Target, a DUF3368 domain-containing protein from Pseudomonadota: MSKSLLVVDSGPLIALAKLGLLGLPGQLFGQVLVPEAVFNECLAQSQCEDAAAIRQAVASGVLCRIPADVPSEEVRATKLDPGETAAIASALARDAEILIDERQGRRSAQALGLQVIGVCGLLLLGKRAGHVQRLAPLMERLCAVGYYISPSLRSGMLAAAGECTD

Starting design, a 69-residue minibinder: QDLDYFLEKFEAAFRGELSEEELEELINKMERYEEEYEAEMSEDELEEYDEFFLVFEVVLRQLLAEKAQ

Computed backbone of the complex, before any changes:
């Protein structure tokens, strides 16, 4: 079996740090790549504890920091922020999947032909693979840190995971 | 019958109960369902269900890839 490459954006990475799940992407993908611009955004935008966890994950090899790829004219035309631009450019250069949740970034990545996953998709894959025991409390924590999870998505994830009616 | 059907099938897929052919068929039905609803939904409604289908499509495609190996 071959494993896919995953390039991550800063928002989802900070969310995973807050959940204590920085190791989850590496359990599901072959290698987890953090472009330099994304890494710098994580350190600038997160609380000290989250930043320390992300630095430790890079130092231990759980996350692989990579140099910036030059975005194509098509990628630059998306007008996304630097972290999202870097993530998309790097994913395209490596034929990688991308972990990104911001709406315009997600739509732009999809329009460019990338396979997109969000934190919710990652959690569901983790549940299936046995790395996540209960989705419901993680989804509550994700909402508590500022994520919006639509009622249809919440219901669907809990139903698929067998956590309905609890 | 539409979303309830998909939720039942997603549960079965998640438990490993669908064949490669059944997973392909489910993905195709989901794509056709999305196309039909896009014609009738507001942008806000599409956004709610777009994320729903994104999450389950990526999971189903991962399951399909695992079975194809």

The site centres on a largely nonpolar patch of the target, formed by C120, G121, L124 and L125 on one helix and L153, G156, M157 and A160 on another. Target loop residues V116 and I117 adjoin it, and R106 and R128 supply positive charge at its edges. The binder lays helix 3 across this surface, with support from helix 1. All structures and binding outcomes here are computational predictions, and none has been measured. Each mutant is built on, and compared with, the best design so far, called the incumbent.

## Mutant 1: L63→I and E66→Y

Introducing L63→I and E66→Y near the end of helix 3 leaves the ranking about the same, and the starting design stays. Isoleucine rests against target R128 as leucine does. Tyrosine gives up the glutamate's salt bridge to that arginine and finds no stable partner, while binder Q62 gains a hydrogen bond to target E97. The bridge may be dispensable, or its loss may be offset.

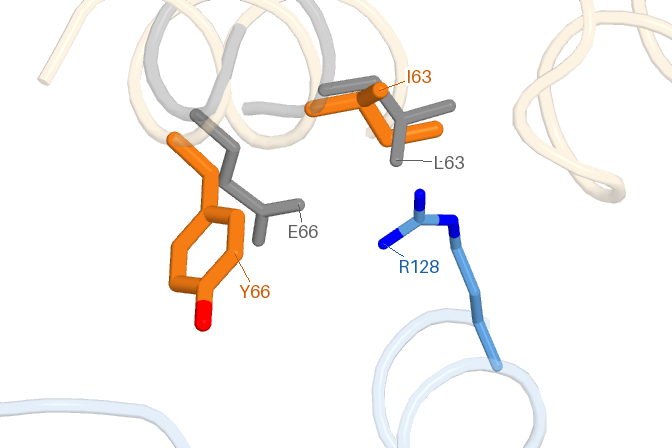
L63→I and E66→Y beside target R128, with old side chains in gray, new ones in orange and target residues in blue. Each close-up shows one of several predicted models, with close polar atoms joined by dashes; the description keeps to bonds found in a majority of the models.

## Mutant 2: V58→Y

The helix 3 mutation V58→Y is predicted to strengthen binding greatly, and this mutant becomes the incumbent. Valine reaches only target I117. Tyrosine keeps that contact, extends to target L125 and E97, and hydrogen-bonds to E97. The gain plausibly comes from a ring that covers more nonpolar surface while delivering a hydroxyl to a carboxylate. Helix 1 contacts also shift, with binder F10 meeting target A160 and binder F14 leaving target K127 and A161.

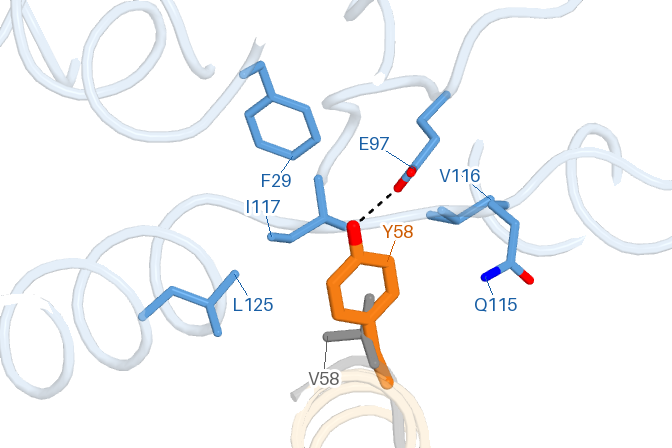
V58→Y among target F29, E97, Q115, V116, I117 and L125.

## Mutant 3: F52→M and L54→H

With F52→M and L54→H in helix 3, the design ranks better, and both mutations are carried forward. Methionine lies against target S152 and L153, just as phenylalanine does. Histidine retains the leucine's packing with target R106 and V116 and adds hydrogen bonds to target Q110 and the V116 backbone. These bonds may outweigh the loss of a salt bridge between binder E51 and target R106, although the effects of the two mutations cannot be separated.

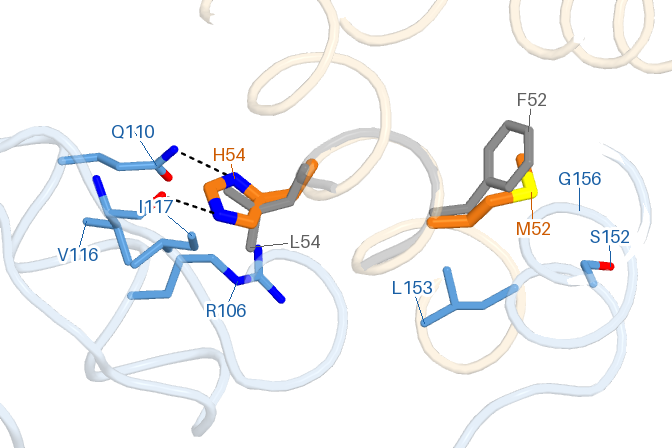
L54→H and F52→M with target R106, Q110, V116, S152 and L153.

## Mutant 4: G16→Q and E51→K

Pairing G16→Q, in a loop, with E51→K, in helix 3, is expected to hurt binding, so neither is kept. Position 16 only grazes target R128 with either residue. Lysine at 51 replaces a like-charge approach to target D101 with a salt bridge, stays against target L153 and also meets target R106. These apparently favorable contacts do not explain the result. Placing lysine beside an arginine could be costly, as could losing a flexible loop glycine.

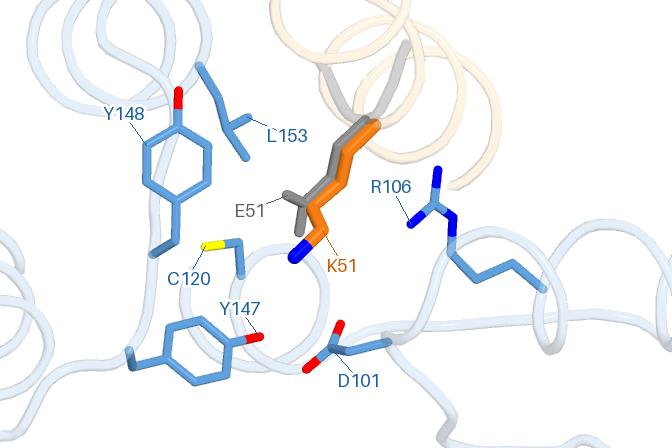
E51→K near target D101, R106 and L153.

## Mutant 5: E11→S and L63→Q

The mutant carrying E11→S in helix 1 and L63→Q in helix 3 is predicted to bind more weakly and is set aside. The shorter serine touches target A160 but no longer A159. Glutamine still meets target R128, though with a more polar side chain. Elsewhere, the salt bridges from binder E38 to target R107 and from binder E43 to target R103 disappear. Reduced packing and charge pairing may both contribute, but neither mutation can be singled out.

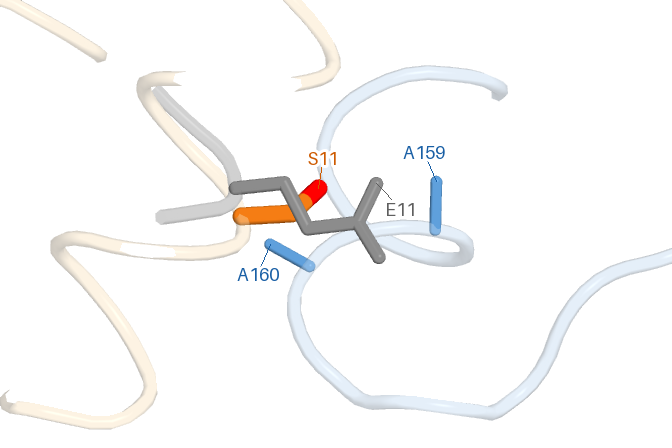
E11→S beside target A159 and A160.

## Mutant 6: V55→I

V55→I, in the middle of helix 3, ranks worse, and the incumbent stands. Isoleucine keeps the valine's contacts with target C120 and L153 and adds G121. However, binder E38 and D50 lose their salt bridges to target R107, and binder H54 no longer rests against target R106. One reading is that, with these neighbors, the extra methyl group fits only at the expense of contacts elsewhere.

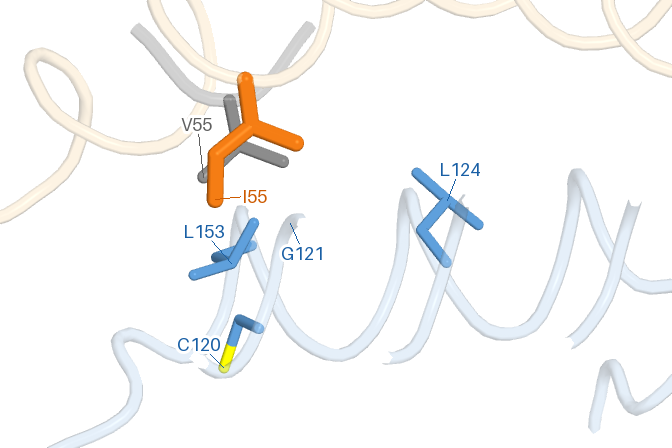
V55→I among target C120, G121, L124 and L153.

## Mutant 7: D50→E, F53→V, V55→I and V59→P

Together, the helix 3 mutations D50→E, F53→V, V55→I and V59→P are expected to help binding, and all four enter the incumbent. Glutamate at 50 keeps the aspartate's salt bridges to target R103 and R107 but not to R106. Position 53 has no lasting target contact before or after. Isoleucine at 55 adds target M157 to C120 and L153, while proline at 59 adds target G121 to L124 and L125. Binder E48 also gains a hydrogen bond to target S150, and in helix 1, L7 gains packing as F10 loses it.

Because V55→I alone ranks worse, either its effect depends on its neighbors or the other mutations outweigh it. Proline usually disturbs a helix, and a local bend here might let the isoleucine sit differently, but no mutant isolates that effect.

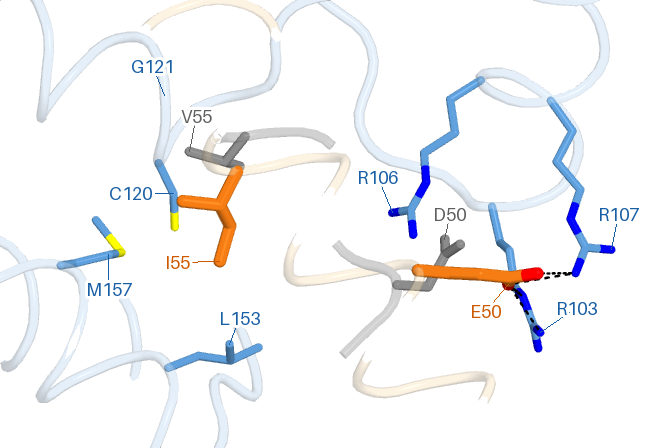
V55→I and D50→E with target R103, R106, R107, C120, L153 and M157.

## Mutant 8: R61→K

R61→K in helix 3 makes no appreciable difference to predicted binding and is not adopted. Arginine has no consistent partner on the target, and lysine merely brushes target Q115, which binder Y58 now also contacts. Exchanging positive side chains at this peripheral position appears to matter little.

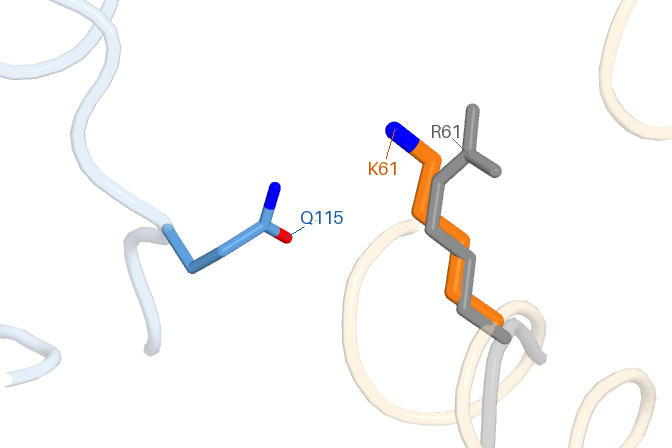
R61→K near target Q115.

## Mutant 9: D4→M

With D4→M in helix 1, the mutant ranks level with the incumbent, which is retained. Aspartate does not engage the target, and methionine only skims target S152. The added nonpolar surface probably remains too exposed to contribute.

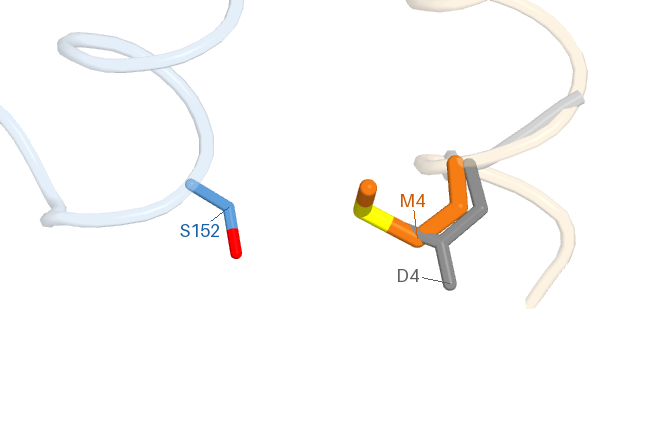
D4→M near target S152.

## Mutant 10: R61→K and L63→I

Combining R61→K and L63→I in helix 3 is expected neither to help nor to hurt, and neither is kept. Position 61 holds no steady contact in either form, and position 63 stays against target R128. Binder P59 loses its contact with target L124 without evident cost. Both mutations preserve side-chain character, which is consistent with the outcome.

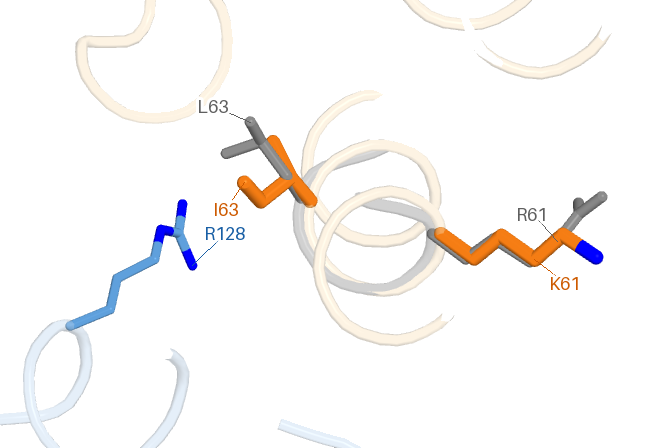
L63→I and R61→K with target R128.

## Mutant 11: L3→I and Y49→F

Predicted binding is essentially unchanged by L3→I in helix 1 and Y49→F in helix 3, so the incumbent remains. Leucine at 3 packs against target L153, whereas isoleucine scarcely reaches it. Neither aromatic residue at 49 engages the target consistently. The leucine's contact and the tyrosine's hydroxyl both seem to be of minor importance.

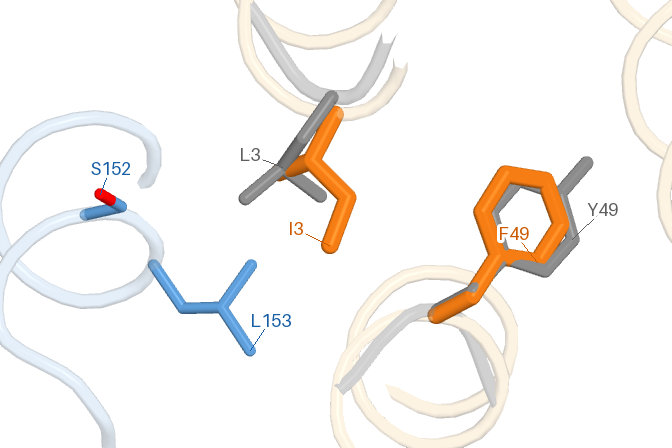
L3→I and Y49→F with target S152 and L153.

## Mutant 12: F6→H

The helix 1 mutation F6→H ranks about the same and is not carried forward. Neither ring makes lasting contact with the target, so the greater polarity of histidine probably has no bearing on the interface.

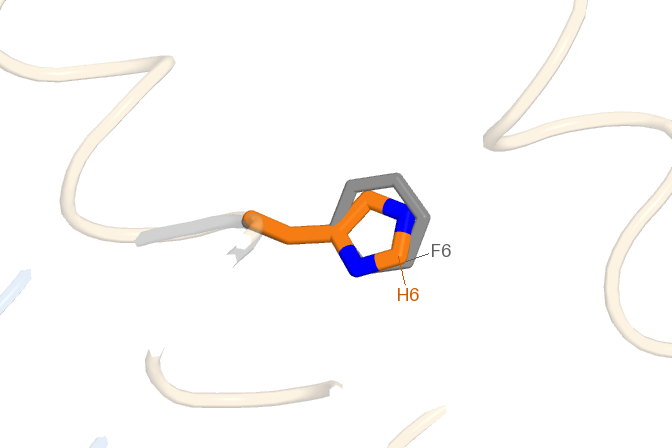
F6→H, with no target residue close enough to be drawn.

## Mutant 13: A39→D

A39→D in helix 2 is predicted to be neutral, and alanine is retained. Both residues lie away from the interface, and the new negative charge finds no partner among the target's arginines.

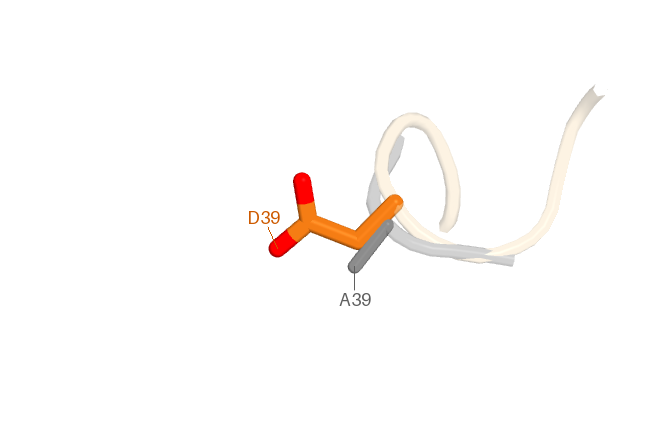
A39→D, with no target residue near enough to show.

## Mutant 14: E47→D

Shortening a helix 3 side chain through E47→D leaves the ranking much as it is, and the incumbent stays. Glutamate only grazes target R103, whereas aspartate packs against it and forms a salt bridge. Binder E50 also gains packing with this arginine, and binder E51 a salt bridge. The added contacts do not account for the flat result, though exposed charge pairs often yield little because water competes for them.

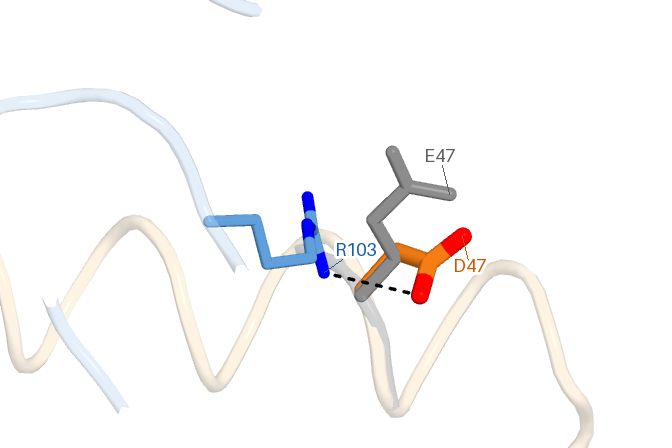
E47→D beside target R103.

## Mutant 15: D4→M and K9→Q

The mutant with D4→M and K9→Q, both in helix 1, is predicted to bind about as tightly as the incumbent and does not replace it. Methionine again makes only glancing contact with target S152, where aspartate makes none. Position 9 has no steady target partner with or without its charge.

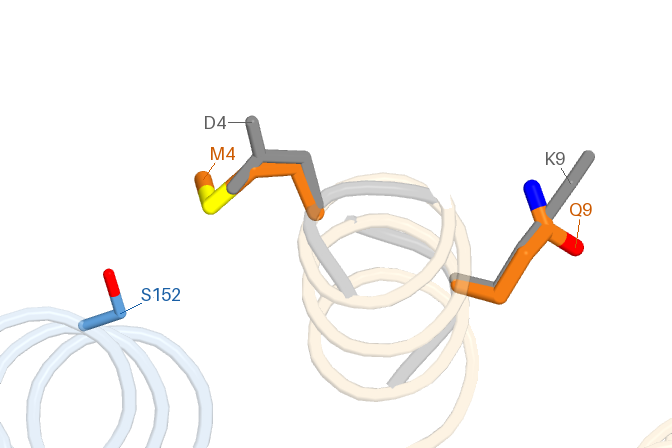
D4→M and K9→Q with target S152.

## Mutant 16: L63→I

On its own, L63→I in helix 3 has no clear effect on the ranking and is not kept. Both isomers lie against target R128, suggesting that this contact tolerates either branching pattern.

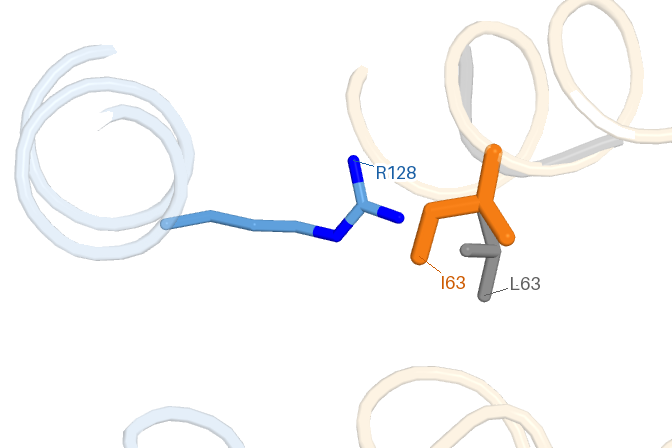
L63→I beside target R128.

## The final design

The best design overall is mutant 7, which ranks far better than the start and has a confidently predicted interface. It carries D50→E, F52→M, F53→V, L54→H, V55→I, V58→Y and V59→P, all in helix 3.

Final sequence: QDLDYFLEKFEAAFRGELSEEELEELINKMERYEEEYEAEMSEDELEEYEEMVHIFEYPLRQLLAEKAQ

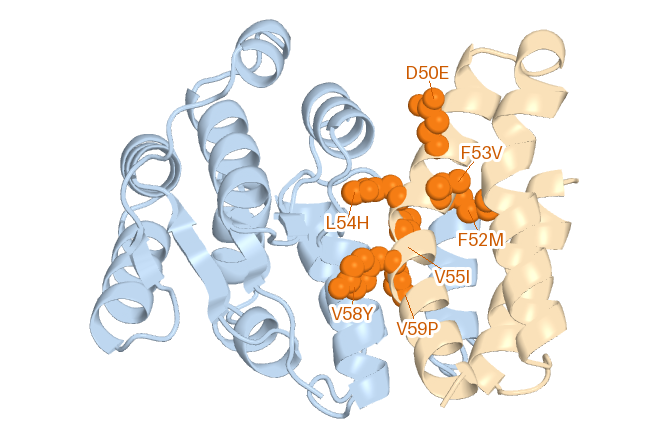
The final complex, with the target in pale blue, the binder in pale orange and side chains that differ from the start as orange spheres.

## What the target wants from a binder

The predictions favor a helix with a nonpolar centre and hydrogen-bonding groups alongside it. The clearest single preference is tyrosine at binder position 58, which in the final model packs against target F29, I117 and L125 and bonds to E97. Binder M52, I55, F56 and P59 cover the nonpolar patch, supported by F14 from helix 1. Histidine at 54 appears to suit the polar border, although its partners vary, and its final hydrogen bonds go to target D101 and the I100 backbone. The evidence in favor of binder M52, H54, I55 and P59 comes only from combined mutations.

Around this centre, the favored design sets acidic residues against arginines: binder E50 with target R103 and R107, binder E51 with target R106, and binder E66, which may be replaceable, with target R128. Binder E48 hydrogen-bonds to target S150, and position 63 accepts leucine or isoleucine.

The predictions disfavor V55→I without its accompanying mutations, E51→K together with G16→Q, and E11→S together with L63→Q. They show no benefit from further salt bridges to target R103 or from the mutations tried at positions that scarcely reach the target.